The target is a (2Fe-2S) ferredoxin domain-containing protein from an unclassified Microcoleus.

Target sequence: MKIIESSRRVLVCQNRTCRKQNAAKVLTTFQQLSGAEFEVVASSCLGQCGNGPMVLVLPEEVWYSGVSAEEVVAITDRHLRGGKPIEAMLYRKFHRHSVGAVPPNPPADV

Starting nanobody (VHH), numbered sequentially along the chain: QVQLQESGGGLVQAGGSLRLSCAASGNTSILIVMGWYRQAPGKEREFVAAIVRDGIPNHADSVKGRFTISRDNAKNTVYLQMNSLKPEDTAVYYCASRTPRYWGQGTQVTVSS

Modelled complex:
């Protein structure tokens, strides 16, 4: 799949539950580190309240949960600039296996 | 289980417009991010656009300014408005969710010069 040539968006949930878990600092830390590689976006509830701060990277649809401001540097350097999602930080509810496991082909021709 | 059904494809002249729809049915509450992907014959599938349930979109650079993804959560439907179509946009367009993984059967878009 050709997704490397798309601008990435990094969504940081700012819903009330995530903000109680310090998501505002996570957002501002991403913003301080942002460059041409990605755009940081404050998002509303992503449906995963209680597991925050939630971070979603598009277009590859990589979910991180419980992100601390200190961990933002690692995500930025290794994933957003280096292309390698951080396996230890993945939201396991949605990434029970390897990150970005090769997307399945569409159903066989009918 | 979730079912995704695309519609709205067809033949259109270069410079024209089409609007694709993707209706989702079944347990749609698990569909946080929905997207469009396309595959031309002999080419790899490529990302076109995605939209989060809260309406935040992401478009491939190749379609920015021409294509707009949108979402109607009440209808469980995602749309792709395609304007200023070019022959290189010819492909089968798939509606998809990657997490969890669901794919539609695809709808053909053919842009004639």
């Amino acid at each position: 799949m050709k997704i490397i040539e798309s601008s990435r968006r990094v969504l940081v949930c700012q819903n009330r539950t995530c903000r109680k878990q310090n998501a505002a600092k996570v957002l501002t830390t991403f913003q301080q580190l942002s460059g041409a590689e990605f755009e940081v976006v404050a998002s509303s509830c992503l449906g995963q309240c209680g597991n925050g701060p939630m971070v979603l990277v598009l277009p590859e649809e990589v979910w991180y949960s419980g992100v601390s401001a200190e961990e933002v540097v690692a995500i930025t350097d290794r994933h957003l600039r280096g292309g390698k999602p951080i396996e230890a930080m993945l939201y396991r509810k949605f990434h029970r296996h390897s990150v970005g496991a090769v997307p399945p082909n569409p159903p066989a021709d009918v | 289980q979730v079912q995704l059904q695309e519609s709205g494809g067809g033949l259109v002249q270069a410079g024209g417009s089409l609007r694709l729809s993707c209706a989702a049915s079944g347990n749609t509450s698990i569909l946080i991010v929905m997207g469009w992907y396309r595959q031309a014959p002999g080419k790899e599938r490529e990302f076109v656009a995605a939209i989060v349930r809260d309406g935040i979109p992401n478009h491939a650079d190749s379609v920015k300014g021409r294509f707009t993804i949108s979402r109607d959560n009440a209808k469980n439907t995602v749309y792709l408005q395609m304007n200023s179509l070019k022959p290189e946009d010819t492909a089968v367009y798939y509606c998809a969710s990657r997490t969890p993984r669901y794919w539609g059967q695809g709808t053909q878009v053919t842009v004639s010069s």

All structures and outcomes described here are computed predictions, and none has been measured.

## Step 1: D54E

For D54E, the predicted effect on binding is unfavorable. In the parent sequence, D54 of CDR2 hydrogen-bonds to both the backbone and the side chain of target S44. Glutamate keeps the charge but adds a methylene, probably overshooting these partners, and the variant cannot be placed reliably on the target.

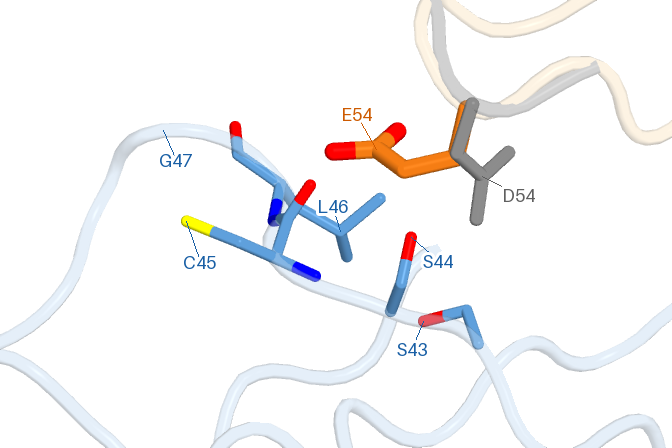
D54E laid onto the parent's pose near target S43 to G47, with the old side chain gray, the new one orange and target residues blue. In every panel, a dashed line is a polar contact in that particular model; some don't hold up in repeat predictions, and the text doesn't count them.

## Step 2: D54Y

D54Y is predicted to make a looser binder than the parent sequence. No dependable bound arrangement emerges. A bulky aromatic ring presumably cannot reproduce the short-range hydrogen bonds between aspartate and target S44, so D54 stays.

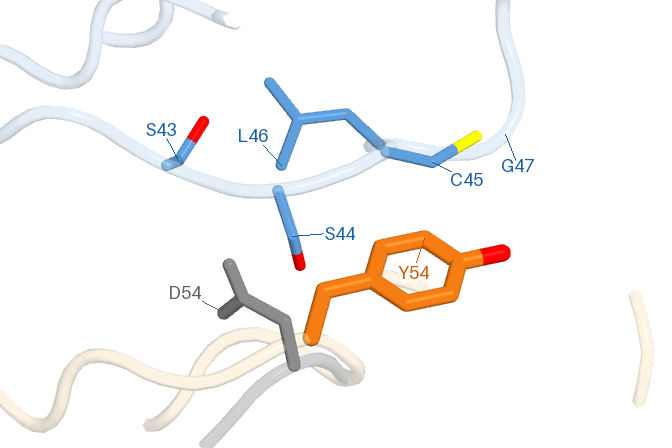
D54Y laid onto the parent's pose near target S43 to G47.

## Step 3: P57T

P57T is expected to improve binding. This CDR2 position makes a backbone hydrogen bond to target R9 before and after the swap, so the contacts do not explain the gain. Removing the proline ring may let the backbone settle more easily beside the target strand. T57 joins the parent sequence.

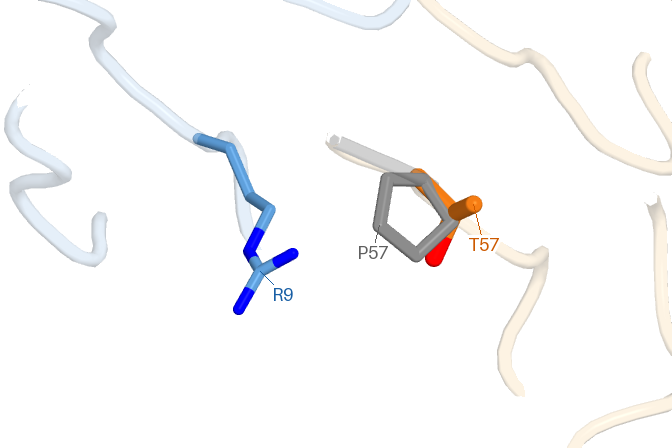
P57T beside target R9.

## Step 4: V33H

Should V33H be adopted, the target is predicted to be held much more weakly. V33, in CDR1, rests against E61 on a target strand. Histidine is larger and more polar, either of which could disturb that fit, and the binding geometry becomes uncertain.

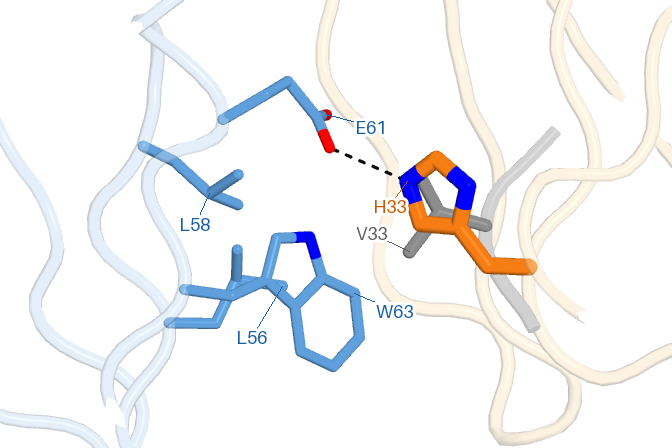
V33H with target L56, L58, E61 and W63.

## Step 5: V33T

V33T in the binder is expected to lower affinity sharply. Threonine nearly matches the shape that valine presents to target E61, but replaces a methyl with a hydroxyl. The absence of a convincing complex suggests that the position needs nonpolar character as well as shape.

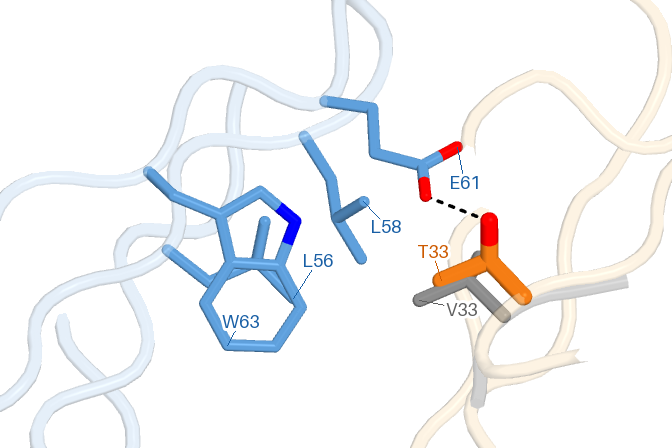
V33T with target L56, L58, E61 and W63.

## Step 6: V33A

The computed verdict on V33A is strongly unfavorable, and the variant has no well-defined pose. Alanine is nonpolar but lacks valine's branches, so it probably leaves too little surface against target E61. Valine is retained.

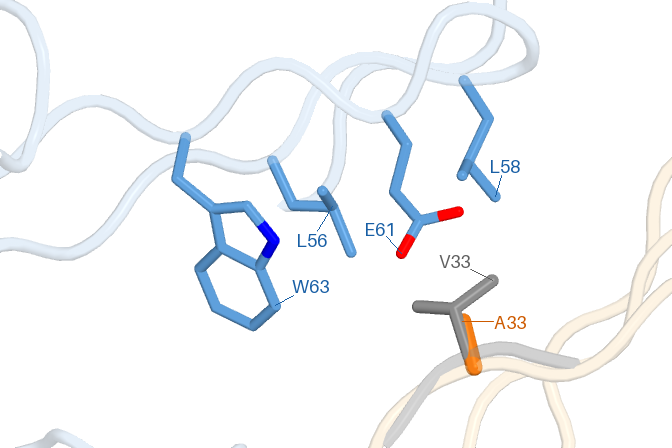
V33A laid onto the parent's pose near target L56, L58, E61 and W63.

## Step 7: V33I and T99P

Together, V33I and T99P are predicted to make a far looser binder. In the parent sequence, V33 touches target E61, while T99 of CDR3 hydrogen-bonds to that residue through both backbone and side chain. Isoleucine adds bulk, and proline has neither an amide hydrogen nor a hydroxyl. No reliable complex results, and either swap could be responsible.

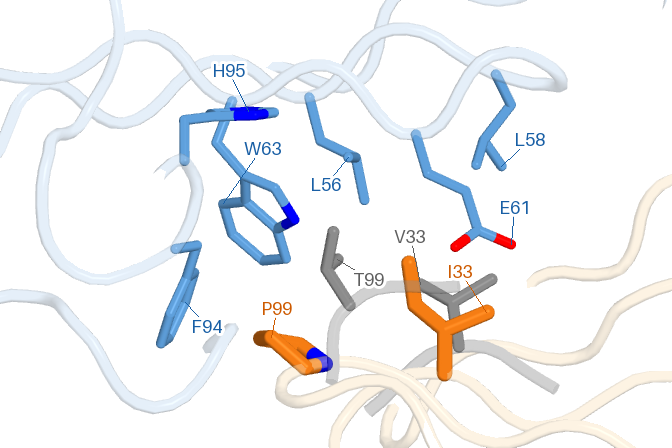
V33I and T99P with target residues including E61, W63 and F94.

## Step 8: V33L and D54S

V33L with D54S is expected to weaken binding greatly. Leucine reshapes the side chain facing target E61, and serine removes the carboxylate that engages target S44. The binder's placement becomes uncertain, and this step alone cannot divide the loss between the swaps.

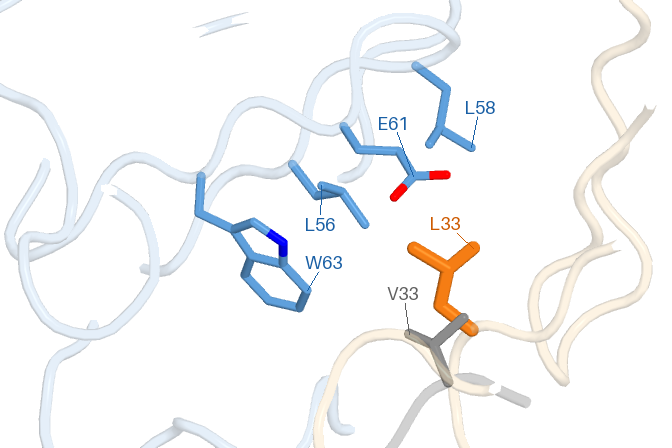
The V33L swap with target L56, L58, E61 and W63.

## Step 9: I56L

With I56L, the modelled hold on the target is much weaker. I56 of CDR2 lies against target strand residues L11, V41 and S43. Leucine has the same size and similar hydrophobicity, yet gives no trustworthy pose, suggesting that this patch selects for isoleucine's branching close to the backbone.

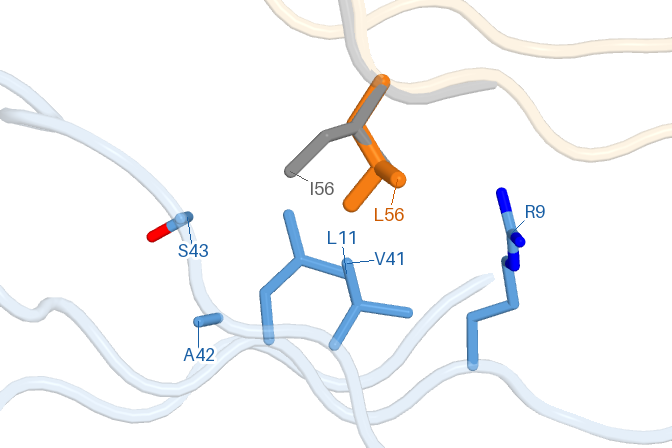
I56L laid onto the parent's pose near target R9, L11 and V41 to S43.

## Step 10: V33M

V33M is expected to lower affinity substantially, and it leaves the binding mode unresolved. Methionine is nonpolar, but its long, flexible chain is apparently a poor substitute for compact valine against target E61.

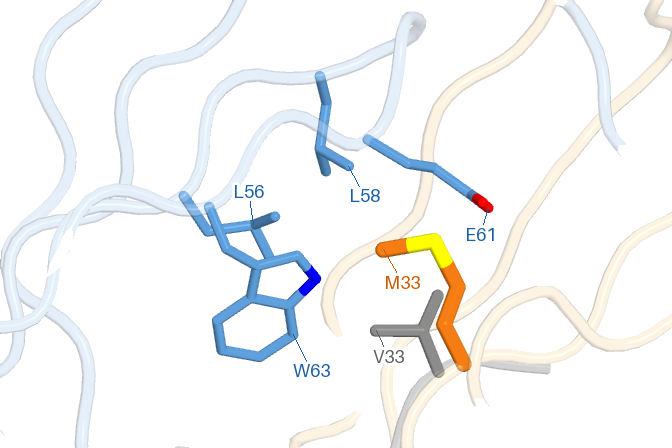
V33M with target L56, L58, E61 and W63.

## Step 11: D54L

For D54L, the binding prediction is strongly unfavorable. Leucine resembles aspartate in outline, but its side chain cannot hydrogen-bond to target S44, and no credible pose is found. Together with the glutamate and tyrosine results, this points to a need for both short reach and hydrogen-bond acceptors.

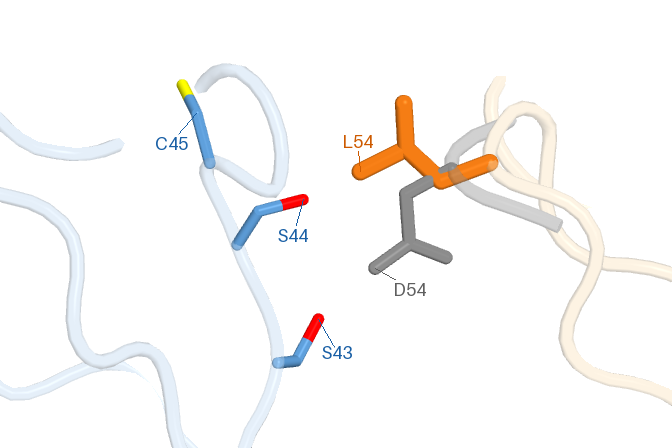
D54L with target S43, S44 and C45.

## Step 12: V33L

V33L alone is predicted to give a far looser binder than the parent sequence, with no settled position on the target. Leucine is larger and branches farther out than valine, which may spoil the fit at target E61. This swap could account for the loss in step 8, leaving the effect of D54S unknown.

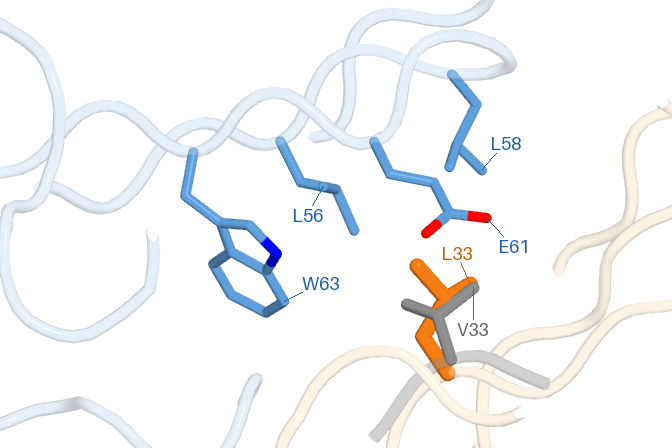
V33L with target L56, L58, E61 and W63.

## Step 13: I30D

I30D is expected to improve binding greatly. I30, in CDR1, has no persistent target contact, whereas aspartate forms a salt bridge with target K93 and lies against F94. An unused hydrophobic side chain thus becomes a charge partner, which plausibly drives the gain.

Elsewhere, binder I32 loses contact with target F94, binder T99 gains packing against target W63 and F94, and binder R45 meets target M1. D30 joins T57 in the parent sequence.

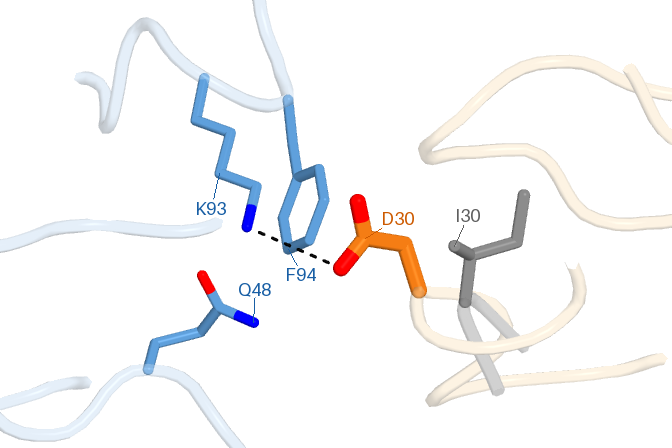
I30D with target Q48, K93 and F94.

## Step 14: S97F and R101E

Should S97F and R101E be adopted in CDR3, the target is predicted to be held more weakly. Binder position 97 makes no lasting target contact with either side chain, and reversing the charge at 101 removes a contact with target P104.

Binder D61 gains a contact with target S6, but D30 loses its salt bridge to target K93 and W103 separates from target P107. The lost salt bridge may matter most, although it cannot be assigned to one swap. The pair is not carried forward.

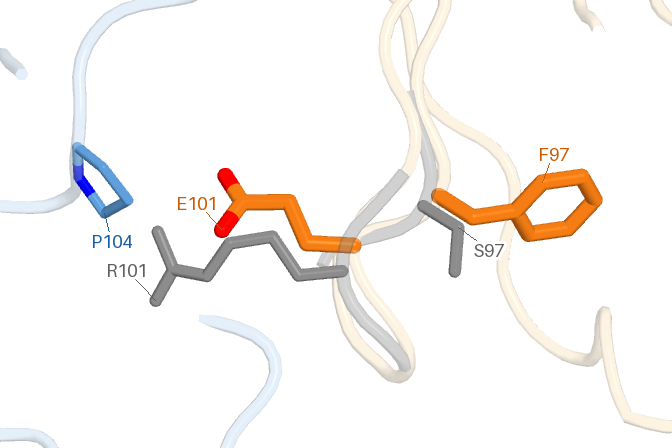
S97F and R101E with target P104.

## Step 15: I56Y

I56Y in the binder is expected to lower affinity severely, and no reliable arrangement emerges. Tyrosine's ring probably cannot occupy isoleucine's place against target L11, V41 and S43. As with leucine, side-chain shape appears decisive.

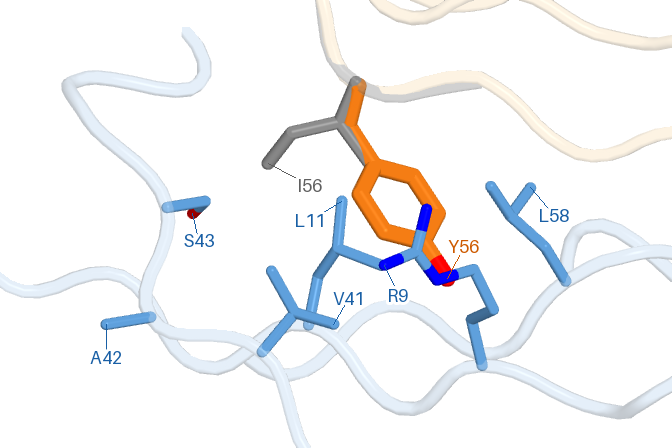
I56Y laid onto the parent's pose near target R9, L11, V41 to S43 and L58.

## Step 16: T99G

The computed verdict on T99G is strongly unfavorable. In the current parent sequence, T99 hydrogen-bonds to target W63 and nestles against both W63 and F94. Glycine removes the side chain and may also loosen CDR3, either of which could explain why the pose becomes uncertain.

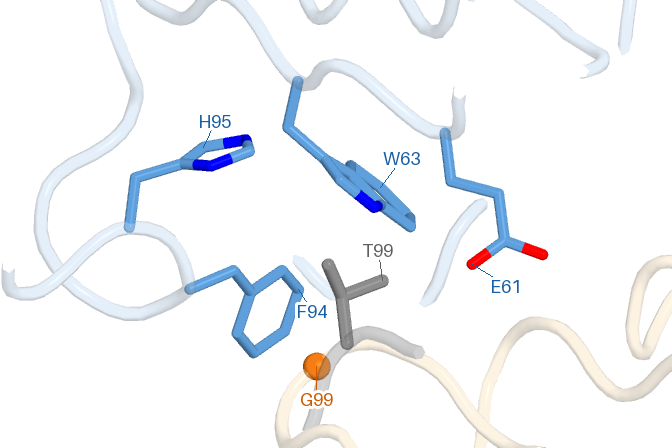
T99G with target E61, W63, F94 and H95.

## Step 17: S97M

S97M is predicted to make a looser binder than the parent sequence. Neither serine nor methionine consistently touches the target, but binder R101 loses its contact with target P104. Extra bulk at 97 may shift CDR3 indirectly, a reading also compatible with step 14. S97 stays.

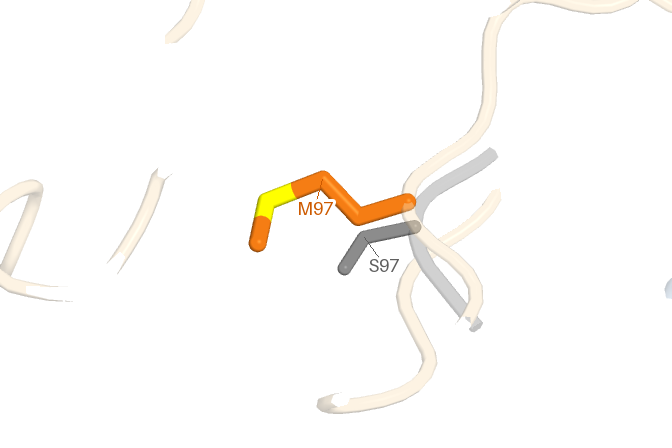
S97M, with no target residue close enough to be drawn.

## Step 18: N58F and R101E

N58F with R101E is expected to improve binding. N58 of CDR2 hydrogen-bonds to the backbone of target S7 and touches R9 and L58. Phenylalanine gives up that bond but spreads across target E5, R8, R9, L58 and P59. R101E again removes the contact with target P104.

In the binder framework, D61 gains a backbone hydrogen bond to target E5, while F47 leaves target S6 and W103 leaves target P106 and P107. Broader packing by F58 is a plausible source of the gain, but neither swap is tested alone. Both are kept.

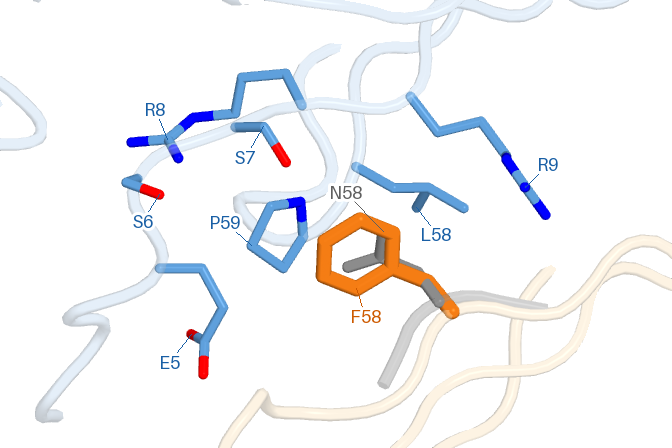
The N58F swap with target E5 to R9, L58 and P59.

## Final design and target preferences

The best design carries I30D, P57T, N58F and R101E. It is predicted to bind far better than the starting nanobody, with moderate confidence in the modelled interface.

Final sequence: QVQLQESGGGLVQAGGSLRLSCAASGNTSDLIVMGWYRQAPGKEREFVAAIVRDGITFHADSVKGRFTISRDNAKNTVYLQMNSLKPEDTAVYYCASRTPEYWGQGTQVTVSS

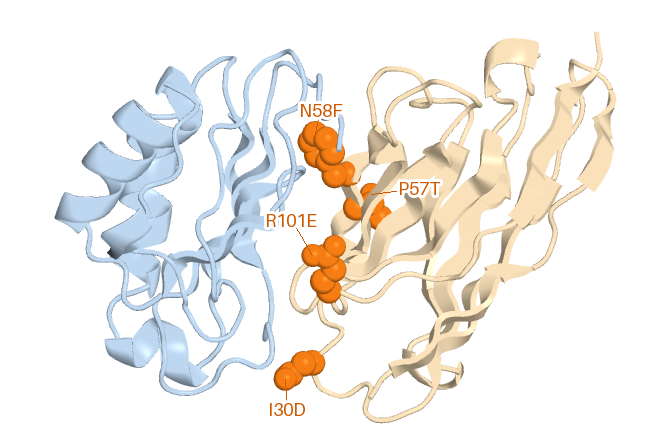
The final complex, with the target pale blue, the binder pale orange and side chains that differ from the start as orange spheres.

In CDR1, the predictions favor aspartate at binder position 30 to pair with target K93, and compact, nonpolar valine at 33 against target E61. In CDR2, they favor aspartate at 54 to hydrogen-bond with target S44, isoleucine at 56 against target L11, V41 and S43, and threonine over proline at 57 beside target R9. Phenylalanine at 58, covering the surface around target R9 and L58, is favored in combination with glutamate at binder position 101. In CDR3, threonine at 99 supplies hydrogen bonds to target E61 and W63 along with packing against F94.

The predictions argue against changing the size or polarity of binder V33, lengthening D54 or making it hydrophobic, reshaping I56, removing the side chain of T99, and adding bulk at S97. Overall, they favor preserving these close fits while adding complementary contacts around them.